The target was the lasso peptide biosynthesis PqqD family chaperone from Litorilinea aerophila.

Target sequence: MHLTDSTDSLSLASWVVATKDQIAAQFGDEVVVLGFQTGSYYGLGGVGVTIWNLLQEPRTVAEIRDRLCAEYDVAPEQCEQDLLSFLRQLAQKDLIQVLAQPPL

Starting minibinder: SSYLLLFYSKKKNEVYLMRVKPKNVDAEELARKLKQIEDDDEREKLFKEYAKKYGLKVVVVEVENPEKVKPLEPVEISKGESEIEFPEFKKKLQ

Here is the predicted structure of the unmutated complex.
Amino acid sequence: MHLTDSTDSLSLASWVVATKDQIAAQFGDEVVVLGFQTGSYYGLGGVGVTIWNLLQEPRTVAEIRDRLCAEYDVAPEQCEQDLLSFLRQLAQKDLIQVLAQPPL
Amino acid sequence: SSYLLLFYSKKKNEVYLMRVKPKNVDAEELARKLKQIEDDDEREKLFKEYAKKYGLKVVVVEVENPEKVKPLEPVEISKGESEIEFPEFKKKLQ
Repeated sequence: MHLTDSTDSLSLASWVVATKDQIAAQFGDEVVVLGFQTGSYYGLGGVGVTIWNLLQEPRTVAEIRDRLCAEYDVAPEQCEQDLLSFLRQLAQKDLIQVLAQPPL
Repeated sequence: SSYLLLFYSKKKNEVYLMRVKPKNVDAEELARKLKQIEDDDEREKLFKEYAKKYGLKVVVVEVENPEKVKPLEPVEISKGESEIEFPEFKKKLQ
């Protein structure tokens, strides 16, 4: 839904989590996510799969960045830019919820 | 580039998924054949036989909340899969 405009509020302090009304299936090294409501699907690969797996529980964007920087050889500033861009795309497709605080 | 073919089994409350590449024979024809079959066991058999013939993986996902699966038809095919890409990062110590 467009009622929660996550691109305006998304920051390192934001809490993010995958929405629950989806089917996600692993095909080898890729993940396919299918929305229950629309039947639309999206493919995720590489580091995107790592991020998607972290999103199965509520986490701050900063925590996700820290985990990526621990696993991958990437500058924190580049990781932050790429991560925020990716999360904005997921939010625009209603694949994640973006909250300023942990879900109640 | 690729199709996602899915089959929802109401009997088992499961979704069966298969990626079909464009060079494979006639994914749309398979979808039409599967739609003509009303029995979930017969659909599953044909779905798996096709996957075996072409060396394709079948992924099975149990549906936790079937009341929320309103838009799923028994058989669906989606063309032109949308990728959400993330840049490649090298793993540390490689």

All structures and effects described here were computed rather than measured, with each predicted complex judged at its binding interface.

The first variant put isoleucine in place of the binder's Leu30, glutamate in place of Gln36, alanine in place of Val59 and glutamate in place of Ser82. Once these substitutions were made, the predicted interaction with the target was strengthened, and this became the working design. Positions 30 and 36, both helical, had no steady target contact. Ala59 kept the target's Phe27 but lost Ala25. Glu82, on a binder strand, retained serine's backbone pairing with target Gly43, extended it to Tyr41 and formed a salt bridge with Lys93. That was the likeliest source of the gain, though it was not tested alone.

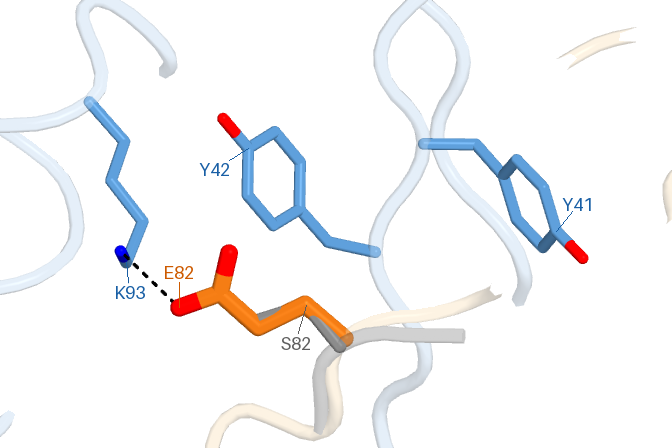
Glutamate in place of Ser82 near target Tyr41, Tyr42 and Lys93, with the old side chain gray, the new one orange and target residues blue. Each close-up shows one of several predicted models, with close polar atoms joined by dashes; the text counts only contacts that most of the models share.

Applied to the working design, glutamine in place of Leu17 and serine in place of Lys57 were predicted to disfavor binding strongly. Both original residues lay against the target's Phe27. Gln17 still did, but offered a polar amide to a greasy ring, while the short Ser57 hardly reached it. Binder Val61 also lost target Ala25. Poorer nonpolar cover for this target strand may explain the drop.

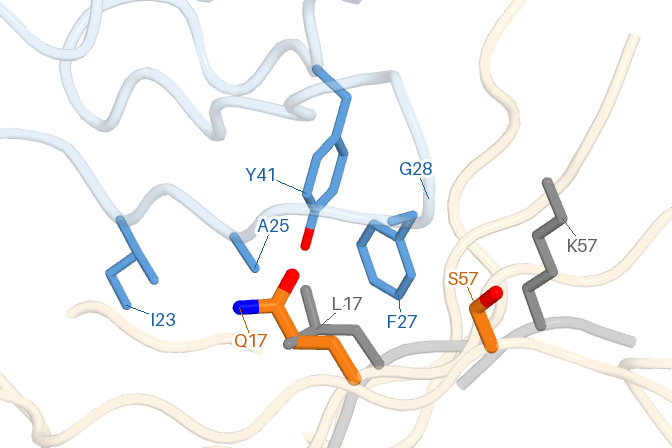
Glutamine in place of Leu17 and serine in place of Lys57, with target Ile23, Ala25 and Phe27.

In this binder, phenylalanine in place of Tyr3, valine in place of Leu17, alanine in place of Glu85 and asparagine in place of Phe89 together reduced predicted binding. Val17 still met the target's Phe27, position 85 stayed marginal, and position 3 lost a backbone hydrogen bond involving target Tyr41. The biggest change was in the binder's tail, where Phe89 had rested among target Val47, Tyr72, Val74, Cys79 and Asp82. Asparagine held none of them, presumably being too small and polar for that mostly hydrophobic pocket.

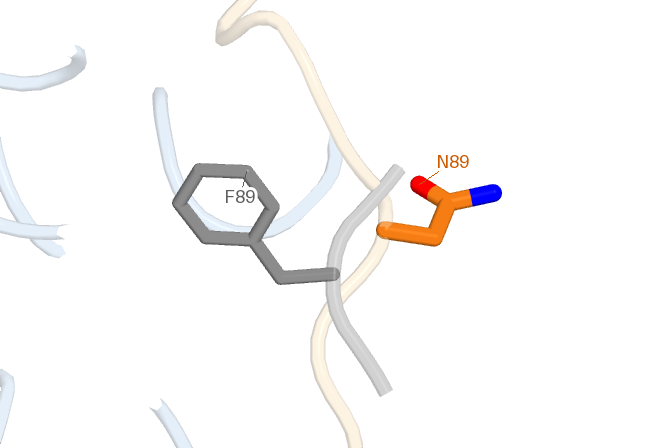
Asparagine in place of Phe89, with the old binder laid onto the new pose.

Relative to the working design, leucine in place of Lys90 weakened the modelled association. Lys90 had paired its backbone with the target's Asp73. Here leucine lay against target Val47 and Val74, that pairing disappeared, and the binder's Phe89 lost target Val47 and Tyr72. The cost seemed to come from this rearrangement of the tail, which leucine need not cause in every setting.

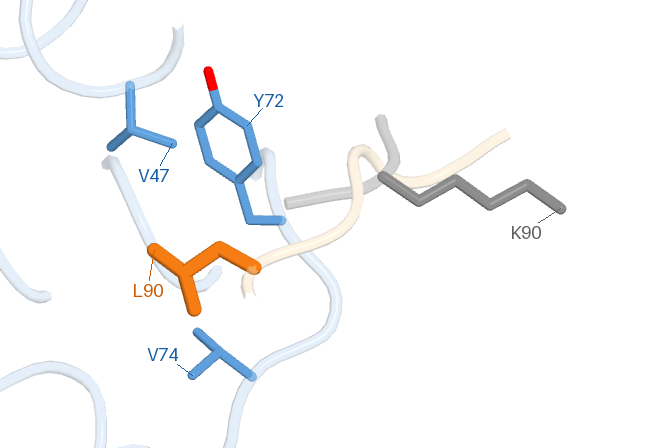
Leucine in place of Lys90 near target Val47, Tyr72 and Val74, with the old binder overlaid on the new pose.

Once tyrosine was put in place of Arg19, serine in place of Gly80, leucine in place of Phe86 and tyrosine in place of Lys90, the predicted interaction was severely undermined. The binder's Phe86 had filled a pocket between target helices, lined by Val47, Ile51, Asp82, Leu83 and the target's own Phe86. Leucine reached only Gly45 and Phe86 of the target. Position 19 lost its salt bridge to target Glu30, and binder Glu82 lost its pairing with target Gly43. New hydrogen bonds, from Ser80 to target Tyr41 and from Tyr90 to target Asp82, evidently did not compensate.

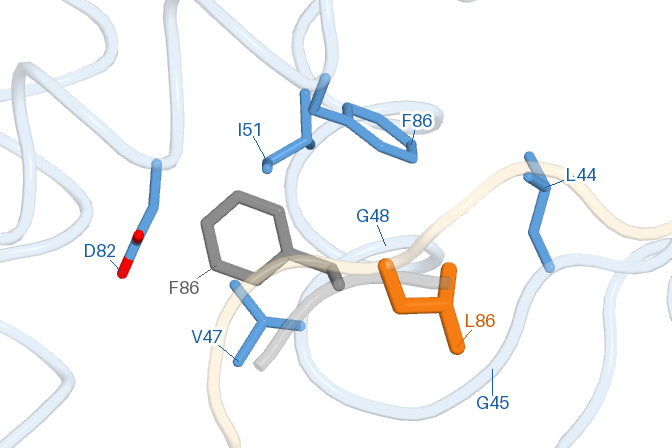
Leucine in place of binder Phe86, with target Gly45, Val47, Ile51, Asp82 and Phe86.

Applied to the working design, tyrosine in place of both Val15 and Ala59, methionine in place of Phe89 and arginine in place of Lys92 heavily disfavored binding in the prediction. The contacts explained this poorly, since most substitutions added some: Tyr15 reached the target's Phe36, Tyr59 hydrogen-bonded to the backbone of target Gln26, and Arg92 formed a salt bridge with target Asp73. Met89 kept its pocket apart from target Asp82. The bulky tyrosines may have crowded the binder's sheet, as its Lys57 and Val61 lost target Phe27 and Ala25, respectively.

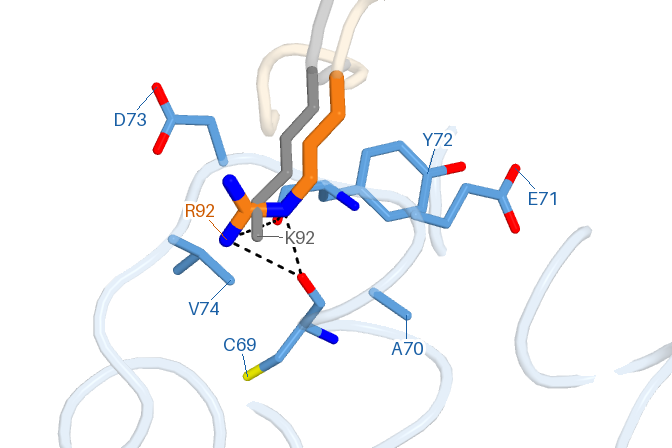
Arginine in place of Lys92, with target Cys69, Glu71, Tyr72 and Asp73.

In this binder, arginine in place of both Lys68 and Ile84 was predicted to reduce binding. Arg68 traded an awkward closeness to the target's Lys20 for a salt bridge with Asp21. Ile84, however, had nestled among target Tyr42, Leu44, Phe86, Gln89, Leu90 and Lys93 while pairing its backbone with Gly43. Arg84 merely grazed target Gln89, and binder Glu82 lost its strand pairing too. A charge probably could not settle into that largely nonpolar site.

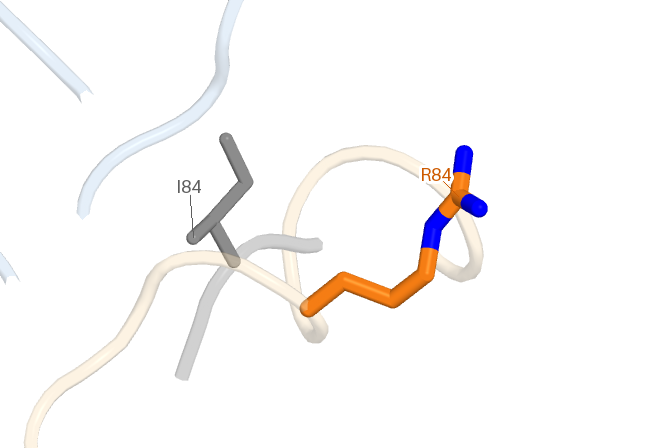
Arginine in place of Ile84, with the old binder superimposed on the new pose.

Relative to the working design, leucine in place of Tyr3 did not appreciably alter the predicted association, and it was not kept. The backbone hydrogen bond involving the target's Tyr41 gave way to a glancing contact, suggesting that this first-strand position contributed little.

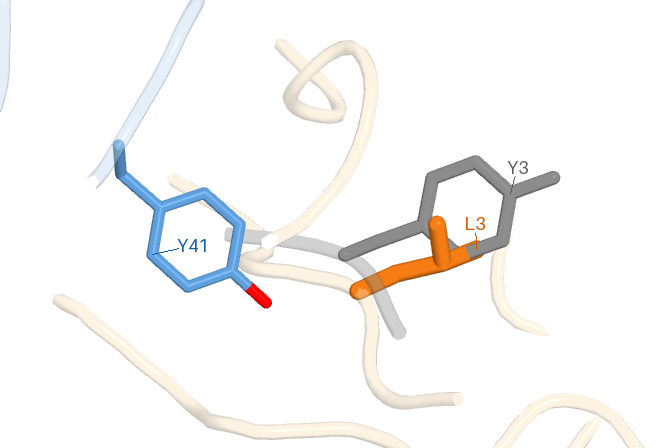
Leucine in place of Tyr3, beside target Tyr41.

Once lysine was put in place of Ile84, the modelled interaction was undermined. Lysine left isoleucine's hydrophobic site and only brushed the target's Gly43. The strand also slipped, with binder Glu81 taking over from Glu82 against target Tyr41 and Tyr42. This lone substitution supported the idea that Ile84 both filled a pocket and held the strand in register.

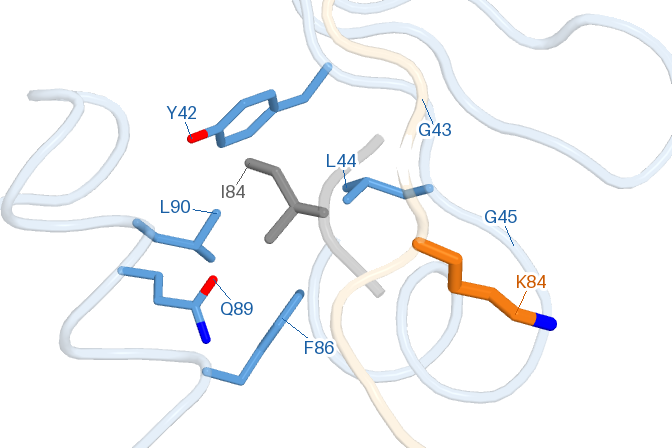
Lysine in place of Ile84, with target Tyr42, Gly43, Leu44, Phe86 and Leu90.

Applied to the working design, alanine in place of Leu4 was computed to disfavor binding. Leu4, on the first strand, had lain against the target's Phe27 and Tyr41, with a backbone hydrogen bond involving the latter. Alanine made only faint contact with target Leu34 and was probably too short to cover this surface. New contacts from binder Lys68 to target Asp21 and Phe36 did not make up for it.

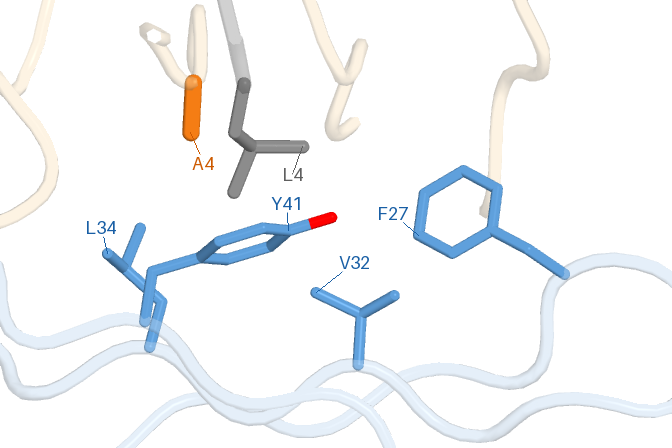
Alanine in place of Leu4, with target Phe27, Val32, Leu34 and Tyr41.

In this binder, isoleucine in place of Leu56, glutamate in place of Lys57, isoleucine in place of Ser78 and tyrosine in place of Phe89 boosted predicted binding, and all were carried forward. Position 56 stayed clear of the target. Glu57 kept target Phe27 and added a hydrogen bond to the Gly28 backbone. Ile78 exchanged serine's bond to target Gly39 for nonpolar contact with Leu34, while staying on Tyr41. Tyr89 kept a ring in the tail's pocket and hydrogen-bonded to target Asp82, a sensible match for a greasy site with an acidic rim. Their separate shares could not be determined.

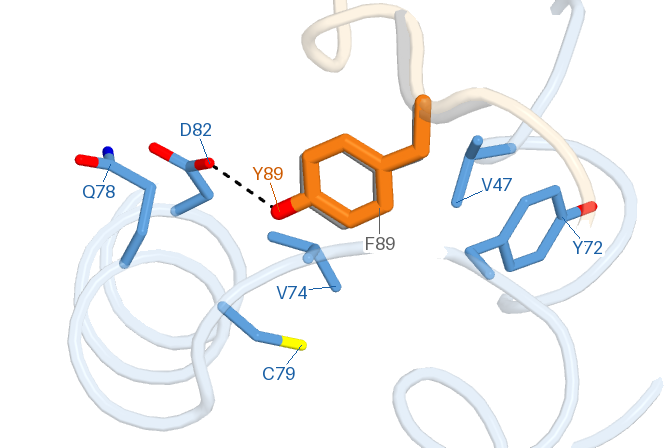
Tyrosine in place of Phe89, with target Val47, Tyr72, Val74, Cys79 and Asp82.

Relative to this updated design, arginine in place of Glu83 strengthened the predicted association and was retained. Glutamate had touched the target's Gly43 and, in the starting model, sat near the like-charged target Glu30. Arginine kept the Gly43 contact and formed a salt bridge with Glu30, so better charge matching was the natural explanation.

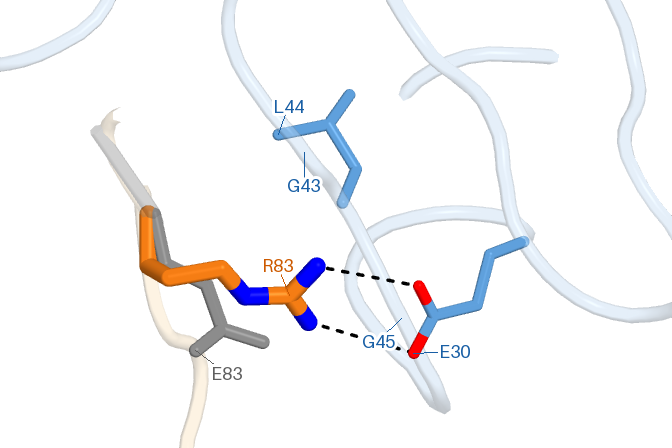
Arginine in place of Glu83, with target Glu30 and Gly43.

Once phenylalanine was put in place of Leu6, lysine in place of Glu57, isoleucine in place of Phe86 and leucine in place of Lys90, the predicted interaction remained about as it was, and the working design stood. Phe6 met the target's Leu34 more fully, while Lys57 lost the bond to target Gly28. Ile86 held target Val47, Asp82 and Phe86 but no longer reached Ile51 or Leu83. This time Leu90 preserved the backbone pairing with target Asp73. Gains and losses may have cancelled, but a ring at 86 was clearly not indispensable here.

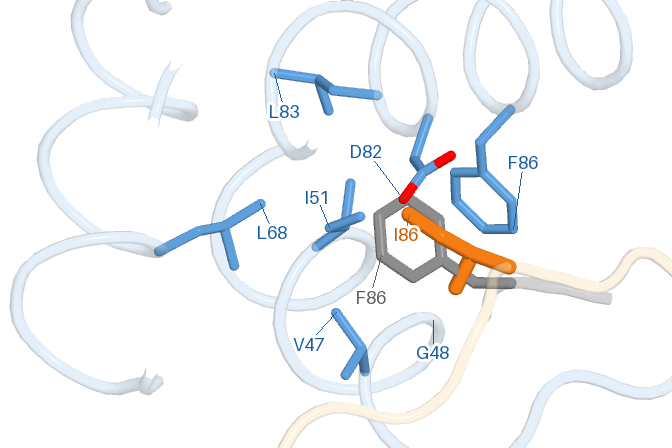
Isoleucine in place of binder Phe86, with target Val47, Ile51, Asp82, Leu83 and Phe86.

Applied to the working design, glycine in place of Leu4 disfavored binding in the model. Leucine's contacts with the target's Val32 and Tyr41 dwindled to a slight touch on Tyr41, and binder Tyr3, Glu57 and Ile78 each lost an interaction as well. As with alanine, removing hydrophobic bulk seemed to loosen the surrounding patch.

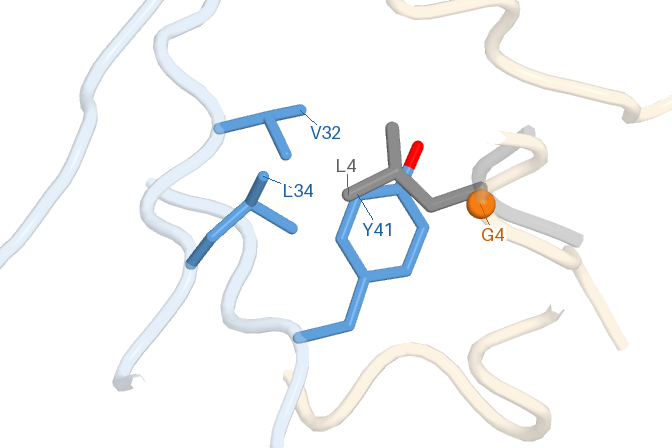
Glycine in place of Leu4, with target Val32, Leu34 and Tyr41.

In this binder, leucine in place of Lys68 and threonine in place of Glu76 were predicted to boost binding, and both joined the working design. Position 76 had no steady target contact either way. The helical Lys68 had only skimmed the target's Lys20 and Asp21, whereas leucine settled against Asp21 and Phe36. Binder Leu72 gained target Leu34, although binder Val69 and Ile78 lost target Phe36 and Leu34, respectively. The helix plausibly sat better with a nonpolar face on this patch.

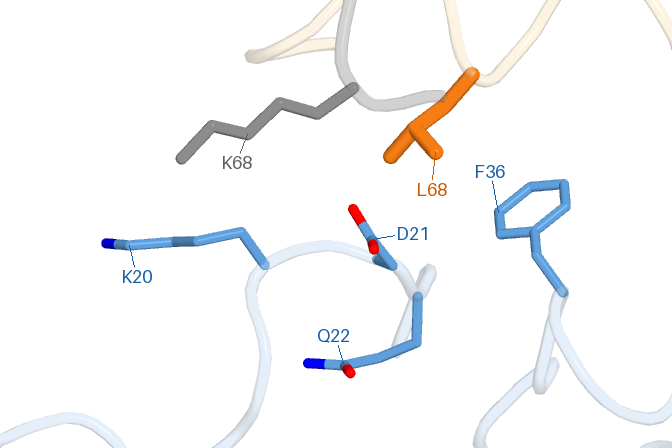
Leucine in place of Lys68 near target Lys20, Asp21 and Phe36, with the old binder laid onto the new pose.

Relative to the working design, arginine in place of Glu57 and lysine in place of Leu72 weakened the computed association. Arg57 had only a light hold on the target's Phe27 and Gly28. Lys72 gave up leucine's contacts with target Leu34 and Phe36, as might be expected of a charge facing hydrophobic side chains. Either substitution could have contributed.

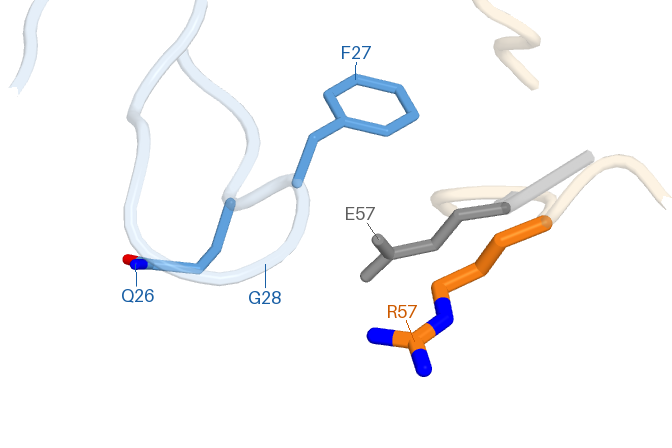
Arginine in place of Glu57, with target Gln26, Phe27 and Gly28.

Once proline was put in place of both Glu57 and Ala59, serine in place of Ile78 and phenylalanine in place of Tyr89, the predicted interaction was undermined. Pro57 scarcely met the target's Phe27. Pro59 added target Ala25, but proline lacks a backbone NH and generally suits a strand poorly. Ser78 regained its bond to target Gly39, while Phe89 filled the pocket without hydrogen-bonding to target Asp82. Those two reversions undid part of an earlier gain-bearing variant, but their effects could not be separated from the prolines'.

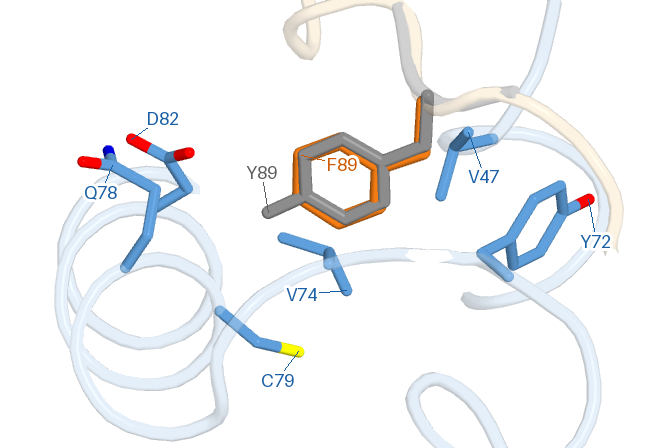
Phenylalanine in place of Tyr89, with target Val47, Tyr72, Val74, Cys79 and Asp82.

The best design overall was therefore the variant that introduced Leu68 and Thr76. It also carried Ile30, Glu36, Ile56, Glu57, Ala59, Ile78, Glu82, Arg83 and Tyr89. Its interface was modelled with confidence, and its predicted binding was far better than that of the starting binder.

Final sequence: SSYLLLFYSKKKNEVYLMRVKPKNVDAEEIARKLKEIEDDDEREKLFKEYAKKYGIEVAVVEVENPELVKPLEPVTIIKGEERIEFPEYKKKLQ

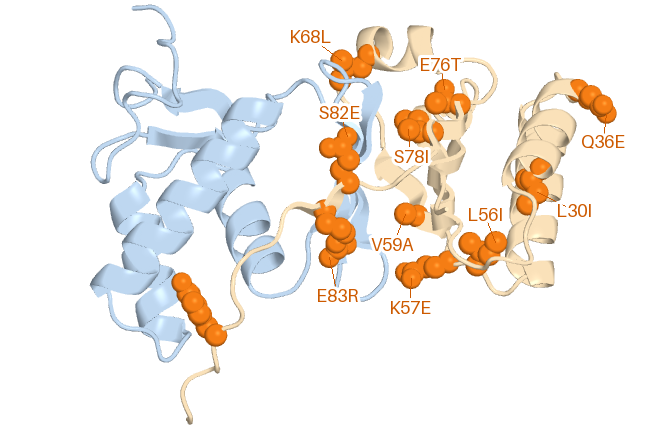
The final complex, with the target pale blue, the binder pale orange and side chains that differ from the start as orange spheres.

For this target, the predictions favored a binder strand paired with target Tyr41 and Gly43 and anchored by hydrophobic Ile84. Beside that anchor they favored complementary charges, with Arg83 facing target Glu30 and, less certainly, Glu82 facing target Lys93. In the tail, they favored a large nonpolar residue at 86, with phenylalanine reaching most of the pocket, an aromatic at 89, preferably tyrosine near target Asp82, and intact backbone bonds to target Glu71 and Asp73. Leucines at binder positions 4, 68 and 72 suited the surface formed by target Val32, Leu34, Phe36 and Tyr41, and target Phe27 appeared to want nonpolar cover.

The clearest things to avoid were a positive charge at 84, a tiny residue at 4 and shifts that displaced the tail. Variants with polar residues at 17 or 72, asparagine at 89, or tyrosine or proline at 59 also had weaker predicted binding, though always alongside other substitutions.